A charged helical surface is an awkward thing to bind. Its acidic and basic side chains are already well served by water, so a binder has to offer them well-placed partners while covering the small nonpolar patches between them. Here that surface belongs to a HEAT repeat domain-containing protein from Eubacteriales, and the binder is a nanobody. All structures and binding changes below are computed predictions, not measurements.

Target sequence: MTDRRYSMSKTDKIEKLVKRAKSEKIIAFVNDKDPEVRKAAIAALGKLSDDKAVNTLIELLRNSDPDTRIDAVKALGDMALRERKEPQSKTHLQYLRNTEKDEKVLEAISDTLTIISNISRSGNA

Starting nanobody: QVQLVESGGGLVQVGGSLRLSCVVSGSVSITADIGWYRQAPGKRREMVADIIGDVPPYYAGSVKGRFTISRDNAKKTSYLQMNNVKPEDTGVYYCRLFDRKGYWGQGTQVTVSS

A model of the two together, with the target as the first chain:
């Protein structure tokens, strides 16, 4: 271990970047070597509303790592729930599940599509 | 409480057809988001099909073209039409409501015989 204990942790930096809505800087952590940092960055993008955050999460739906795909799926769901409107990502989730083979990713997609559908039902009530 | 009851299972010959039903009762949306799963002896439970909101239904590759999922929202019922059944289709079939809690039925046995 080097002098990393004297600097702000990457997850602490990501939290500060969310408060300042710095999507491009958070995106830089999406490919970090540390899986905890990658997971935190992806979740952080789900707390933002700009096009760069949305497009990054949609691209991650094609990532080779199923855990990354799950994280992106859940982050898109969180974004949709907070914005309370039918997101453009719905179509991307529909297409992903047609080729997806990982059972946990498939379950995450189904759970997220249910969240999105409930937004429409609440809006129609 | 939410309850799910599967029915329509039984013995079916290879190449035959069978229709499963899943009736949902309790406090649920009029549009029920239902998944069908199956578990063969000694294997993990696997997703077979689901029908969620207004999106096209999902089918596992092993059943695509042979099984059809549908629902009748007024009756809170999902149907799984199983055509051209194979020995691999033998197992217990479960329906699941895609709600935050993920309610499950008790299952209905399907046995494919030659």
């Amino acid at each position: 271990m080097t002098d990393r204990r004297y600097s702000m942790s990457k997850t602490d930096k990501i939290e500060k970047l969310v408060k300042r809505a710095k999507s491009e800087k958070i995106i830089a952590f999406v490919n970090d070597k540390d899986p905890e940092v990658r997971k935190a960055a992806i979740a952080a993008l789900g707390k933002l509303s700009d096009d760069k955050a949305v497009n990054t999460l949609i691209e991650l739906l094609r990532n080779s790592d199923p855990d990354t795909r799950i994280d992106a799926v859940k982050a898109l769901g969180d974004m949709a729930l907070r914005e309370r409107k039918e997101p453009q990502s719905k179509t991307h989730l529909q297409y992903l599940r047609n080729t997806e083979k990982d059972e946990k990713v498939l379950e995450a997609i189904s759970d997220t599509l249910t969240i999105i559908s409930n937004i429409s039902r609440s809006g129609n009530a | 409480q939410v309850q799910l009851v599967e029915s329509g299972g039984g013995l079916v010959q290879v190449g035959g057809s069978l229709r499963l039903s899943c009736v949902v009762s309790g406090s649920v949306s009029i549009t029920a988001d239902i998944g069908w799963y199956r578990q063969a002896p000694g294997k993990r439970r696997e997703m077979v099909a689901d029908i969620i909101g207004d999106v096209p239904p999902y089918y596992a590759g092993s059943v695509k073209g042979r099984f059809t999922i549908s629902r009748d929202n007024a009756k809170k019922t999902s149907y799984l039409q199983m055509n051209n059944v194979k020995p691999e289709d033998t197992g217990v079939y479960y329906c699941r409501l895609f709600d935050r809690k993920g309610y499950w039925g008790q299952g209905t046995q399907v046995t494919v015989s030659s």

Numbering runs sequentially along each chain, not by an antibody scheme. In the starting model, the nanobody's binding loops (CDR1, CDR2 and CDR3) and part of its framework meet the target between Lys90 and Arg121. Each variant makes one substitution in the parent sequence, meaning the best nanobody so far.

## Phe98Leu

The Phe98Leu variant, set against the parent sequence, is predicted to be a weaker binder. In CDR3, Phe98 rests against the target's Ser110 and Thr114. Leucine keeps Thr114 and adds a backbone hydrogen bond to it, but loses Ser110. The smaller side chain probably covers the helix less well, and phenylalanine stays.

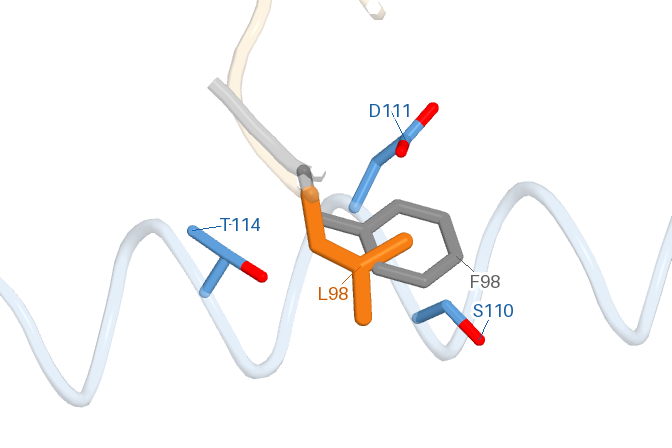
Phe98Leu, with the old side chain in gray, the new one in orange and target residues Ser110, Asp111 and Thr114 in blue. Only one of the repeated predictions is pictured each time, with dashes for its possible hydrogen bonds; only those that persist from model to model count as bonds in the text.

## Asp33Glu

The Asp33Glu mutant looks like a wash in the model. Asp33 in CDR1 touches the target's Thr114 and forms a salt bridge with its Arg121. With the longer glutamate, the nanobody docks differently, pairing this residue with target Lys90 and Gln94. The new arrangement brings no advantage and is not kept.

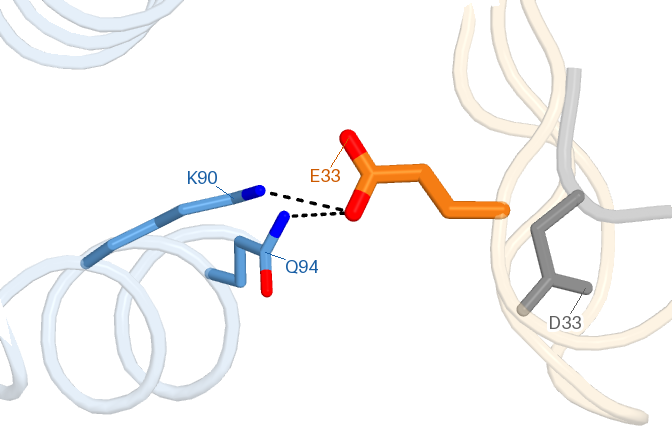
Asp33Glu near target Lys90 and Gln94, with the old binder laid onto the new pose.

## Pro57Arg

The binder bearing Pro57Arg is predicted to underperform the parent sequence by a wide margin. Pro57 in CDR2 only grazes the target's Arg97, yet the variant has no reliable docking position. Proline may hold the loop in shape, or the incoming positive charge may be repelled by Arg97.

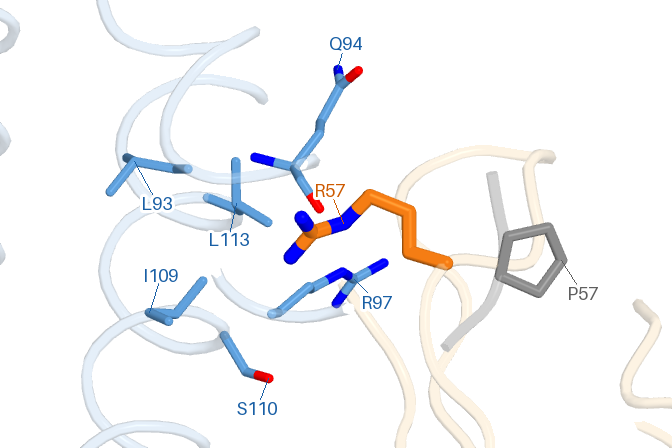
Pro57Arg laid onto the earlier pose, among target residues including Gln94, Arg97 and Leu113.

## Asp33Asn

Compared with the parent sequence, Asp33Asn gives a stronger predicted binder. Asparagine preserves the contact with target Thr114 and gives up the salt bridge to Arg121. The contacts alone do not explain the gain, though a neutral amide may cost less to draw out of water than a carboxylate. Asn33 is carried forward.

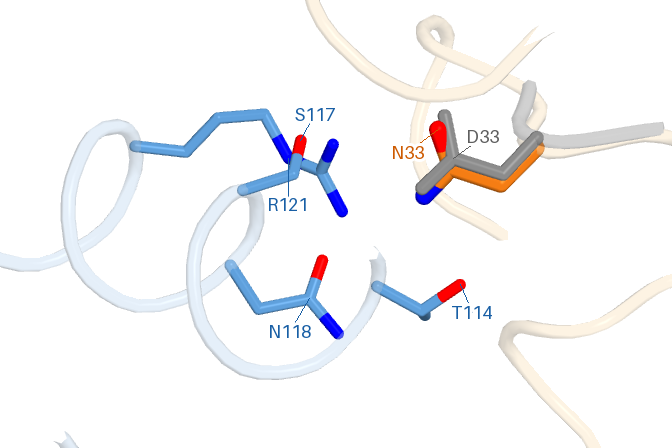
Asp33Asn beside target Thr114, Ser117, Asn118 and Arg121.

## Asp54Glu

Asp54Glu looks like a large step backward in the prediction. Asp54 in CDR2 forms a salt bridge with the target's Lys90. Glutamate has the same charge and one more methylene, but the model can no longer place the nanobody with confidence. Charge alone seems insufficient here.

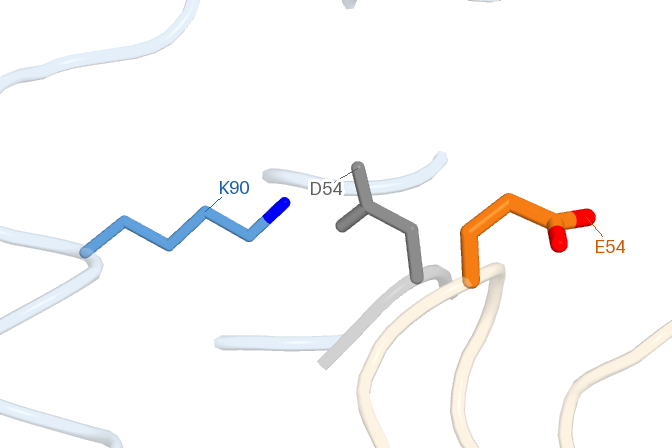
Asp54Glu with target Lys90.

## Asp54Ser

The nanobody carrying Asp54Ser is expected to fall far short of the parent sequence. Serine is small and polar but cannot form the salt bridge to target Lys90, and again no convincing complex emerges. Since glutamate also fails, aspartate's combination of length and charge may matter, perhaps for the loop's own shape. Asp54 stays.

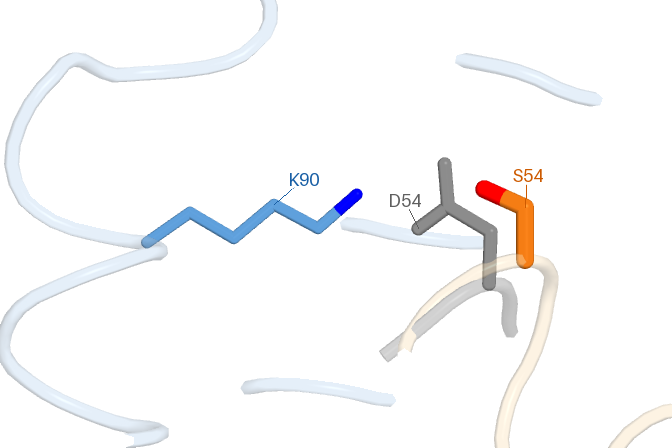
Asp54Ser with target Lys90.

## Gly102Pro

The Gly102Pro variant is computed to bind more strongly than the parent sequence. Neither residue at this CDR3 position makes lasting contact with the target, so the effect is probably indirect, perhaps through a stiffer loop. Elsewhere, binder Phe98 gains contact with target Asp111 and Ile115, and binder Glu46 with target Glu103.

There are losses too: binder Val55 leaves target Gln94, binder Tyr58 leaves target Leu106, and binder Asp54 loses its salt bridge to Lys90. That bridge may therefore not be the main reason aspartate matters. Pro102 joins the parent sequence.

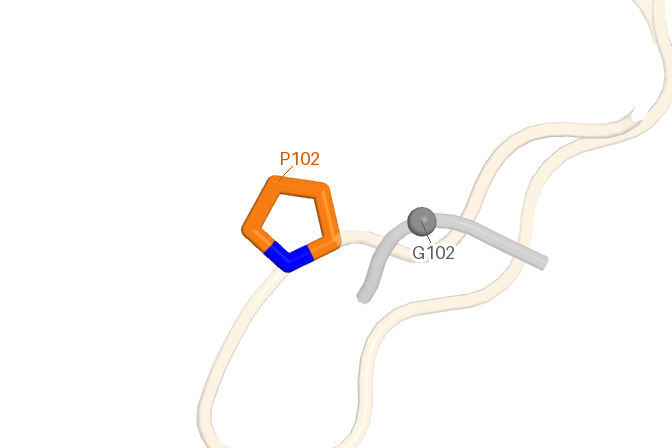
Gly102Pro, with no target residue close enough to be drawn.

## Thr31Asp

Honestly, Thr31Asp looks like a draw in predicted binding. In the current parent, Thr31 of CDR1 hydrogen-bonds to the target's Arg121. Aspartate makes this a salt bridge, and binder Tyr58 regains target Leu106. The cost of desolvating the charges may cancel their attraction, and threonine is retained.

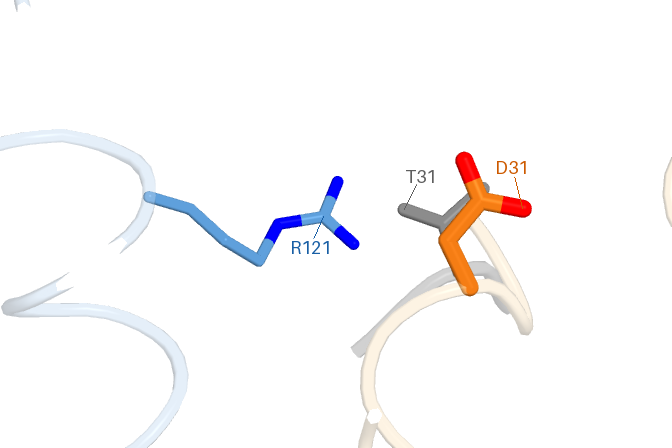
Thr31Asp with target Arg121.

## Asp50Ser

The binder bearing Asp50Ser badly underperforms the parent sequence in the model. Asp50 in CDR2 forms a salt bridge with target Arg97 and a hydrogen bond with target Ser110, while serine scarcely reaches either. Binder Phe98 also loses target Ile115. New hydrogen bonds from the binder's Asn33 and the backbone of its Pro56 do not compensate, suggesting that Asp50 is an anchor.

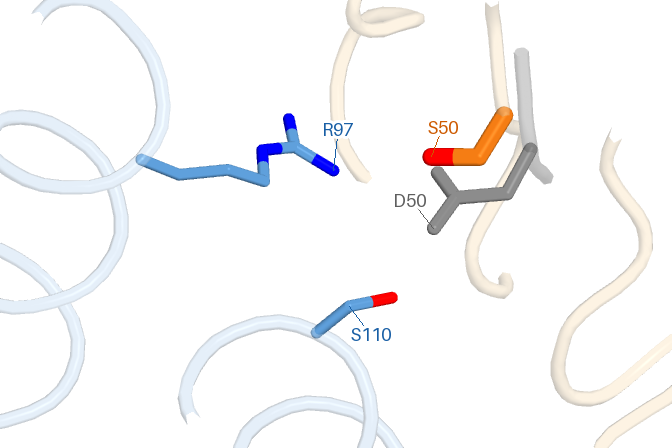
Asp50Ser with target Arg97 and Ser110.

## Gly53Arg

Set against the parent sequence, the Gly53Arg variant is predicted to be a stronger binder. Gly53 in CDR2 just brushes the target's Ser117, whereas arginine reaches out to hydrogen-bond with its Asn118. Binder Val55 and Tyr58 also recover their contacts with target Gln94 and Leu106. These gains apparently outweigh placing a positive charge near target Arg121, and Arg53 is carried forward.

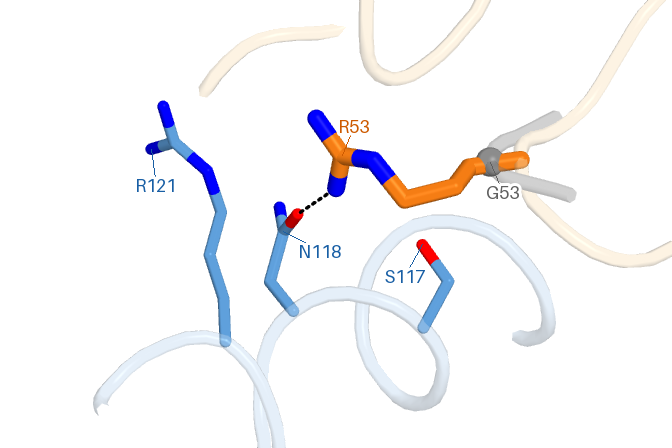
Gly53Arg near target Ser117, Asn118 and Arg121.

## Arg96Gly

The Arg96Gly mutant looks like a major setback for modelled binding. Arg96 in CDR3 lies against the target's Glu107 and forms salt bridges with Glu107 and Asp111. Glycine removes both reach and charge, and the nanobody finds no dependable placement. That acidic patch probably needs a positive partner.

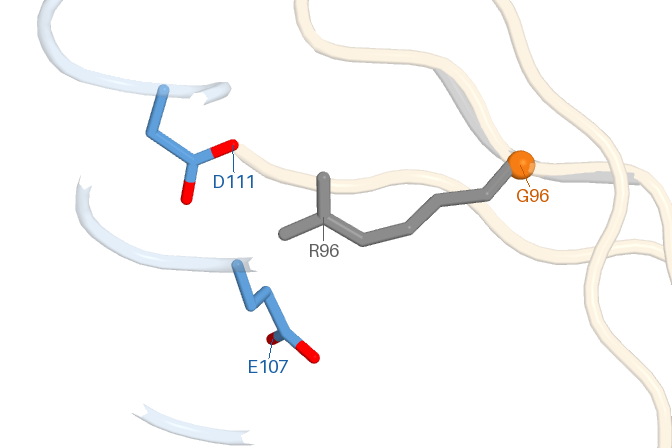
Arg96Gly laid onto the earlier pose, with target Glu107 and Asp111.

## Arg96Tyr

With Arg96Tyr, the binder is predicted to perform far worse than the parent sequence. Tyrosine offers bulk and a hydroxyl but no charge for target Glu107 and Asp111. The nanobody adopts another pose, in which Tyr96 contacts target Glu86 and Lys90 and hydrogen-bonds to the latter. Size appears to be no substitute for charge, so Arg96 stays.

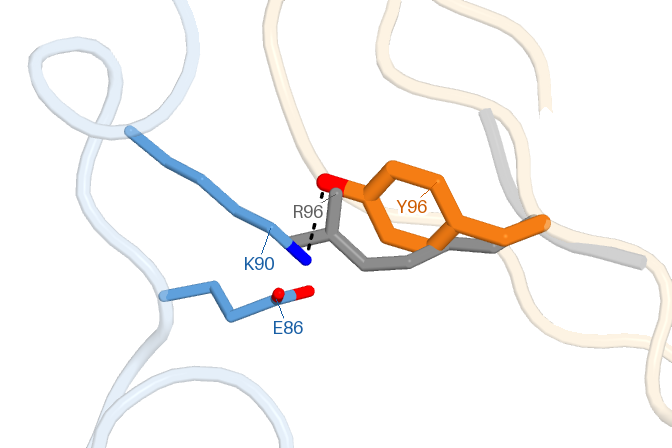
Arg96Tyr near target Glu86 and Lys90, with the old binder laid onto the new pose.

## Ala32Ser

The Ala32Ser variant and the parent sequence are computed to be about equivalent binders. Ala32 in CDR1 makes only glancing contact with the target's Thr114 and Asn118, and serine does the same. The added hydroxyl seems to find no useful partner, and alanine remains.

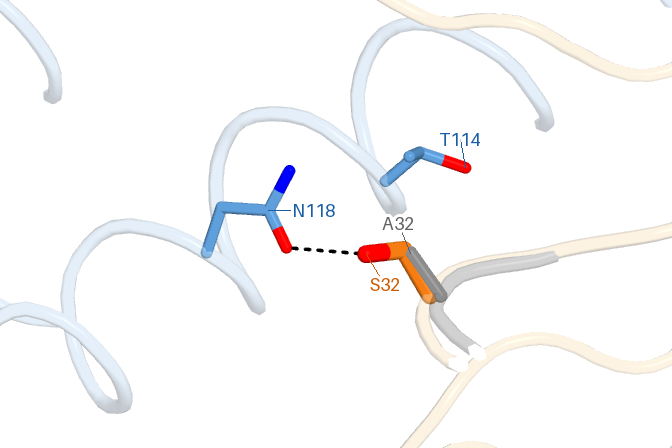
Ala32Ser with target Thr114 and Asn118.

## Tyr58Trp

Tyr58Trp looks like a wash in the prediction. Tyr58 in CDR2 lies against the target's Arg97 and Leu106. Tryptophan keeps those contacts and adds a hydrogen bond to the Arg97 backbone. Either aromatic ring seems to cover the patch adequately, and the parent sequence keeps tyrosine.

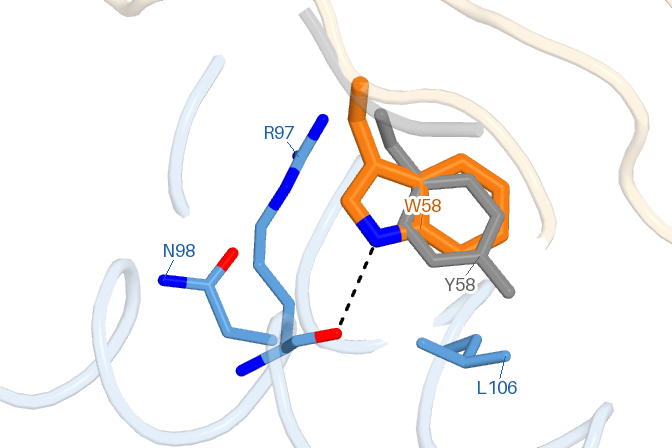
Tyr58Trp with target Arg97, Asn98 and Leu106.

## Val28Ile

The binder bearing Val28Ile is expected to perform like the parent sequence. Neither side chain at this CDR1 position consistently touches the target, so the extra carbon presumably has nothing to contribute. The substitution is not kept.

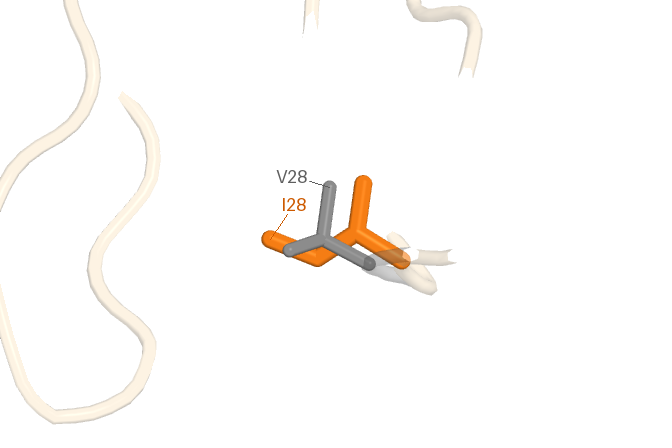
Val28Ile, with no target residue near enough to be drawn.

## Phe98Tyr

The Phe98Tyr variant is predicted to bind about as well as the parent sequence. Both rings sit against target Asp111, Thr114 and Ile115. Together with the weaker leucine variant, this suggests that the broad aromatic face does the work and the hydroxyl adds little. Phe98 stays.

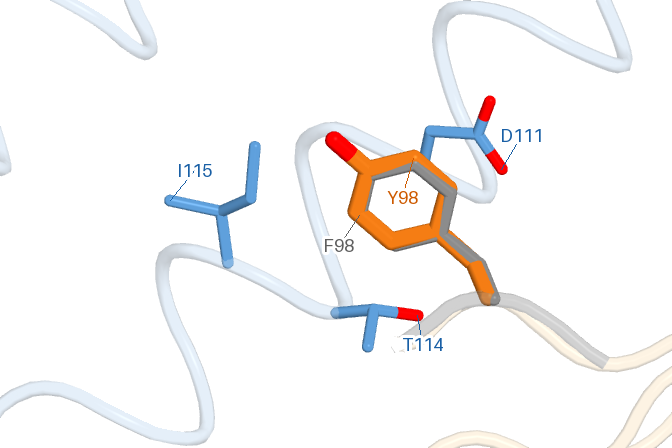
Phe98Tyr with target Asp111, Thr114 and Ile115.

## Ala32Pro

In the model, Ala32Pro looks like a big step backward. Alanine's light touch on target Thr114 and Asn118 disappears and the pose shifts. The binder's Asn33, Glu46 and Phe98 lose contact with target Thr114, Glu103 and Asp111, respectively. Because serine is tolerated here, proline's constrained backbone and missing amide hydrogen are the likely trouble.

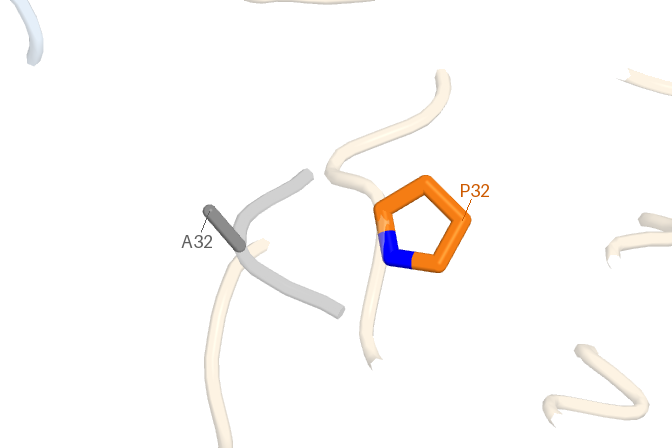
Ala32Pro, with the old binder laid onto the new pose and no target residue close enough to be drawn.

## Val55Arg

The nanobody carrying Val55Arg is predicted to trail far behind the parent sequence. Val55 in CDR2 nestles against the target's Gln94, and with arginine the model settles on no trustworthy complex. A long, positive side chain may be both too bulky and poorly matched to the nearby target Lys90 and Arg97. Valine is retained.

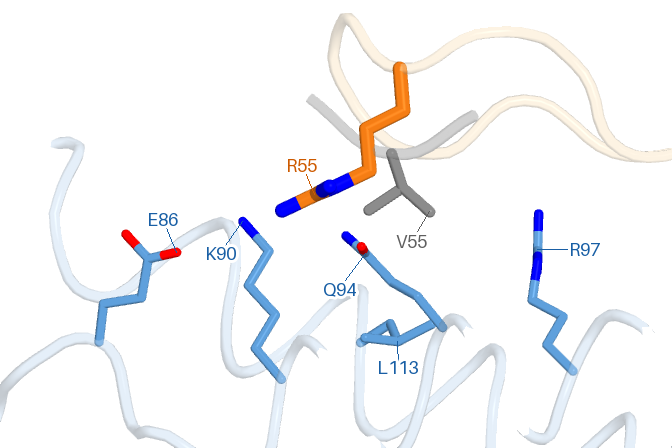
Val55Arg laid onto the earlier pose, among target residues including Lys90, Gln94 and Arg97.

## What this target wants from a binder

The best design combines Asp33Asn, Gly53Arg and Gly102Pro. It is predicted to bind far better than the starting nanobody, and its interface is modelled with confidence.

Final sequence: QVQLVESGGGLVQVGGSLRLSCVVSGSVSITANIGWYRQAPGKRREMVADIIRDVPPYYAGSVKGRFTISRDNAKKTSYLQMNNVKPEDTGVYYCRLFDRKPYWGQGTQVTVSS

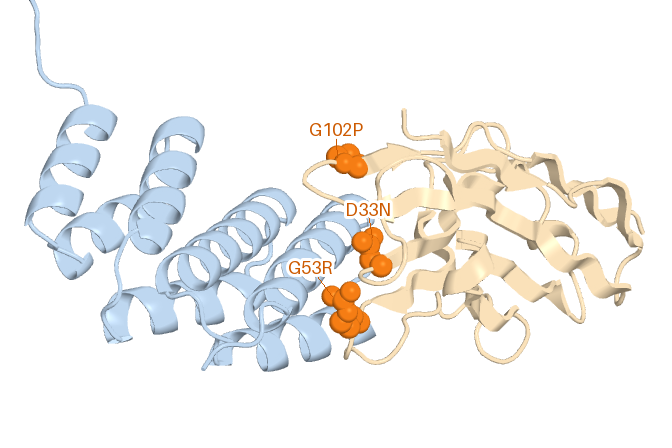
The whole final complex, with the target in pale blue, the binder in pale orange and the side chains from Asp33Asn, Gly53Arg and Gly102Pro as orange spheres.

The predictions favor a binder anchored by complementary charges: Asp50 facing the target's Arg97 and Ser110, and Arg96 facing its Glu107 and Asp111. Around these, they favor aromatic cover, with phenylalanine or tyrosine at binder position 98 over target Thr114 and Ile115, and tyrosine or tryptophan at 58 over target Arg97 and Leu106. The binder's Met47 and Ile52 add nonpolar contact with target Leu106 and Leu113, though neither is varied here.

At other binder positions, the models prefer a neutral asparagine at 33, an arginine at 53 that reaches target Asn118, aspartate at 54 and a compact valine at 55. Proline depends on its setting: it is favored at 57 and 102, probably for loop shape, and strongly disfavored at 32.

The predictions argue against removing either anchoring charge, and against arginine at 55 or 57, near the target's basic Lys90 and Arg97. They also give little reason to chase polar contacts for their own sake, since a new salt bridge at binder position 31 or a new hydrogen bond at 58 leaves predicted binding about where it was.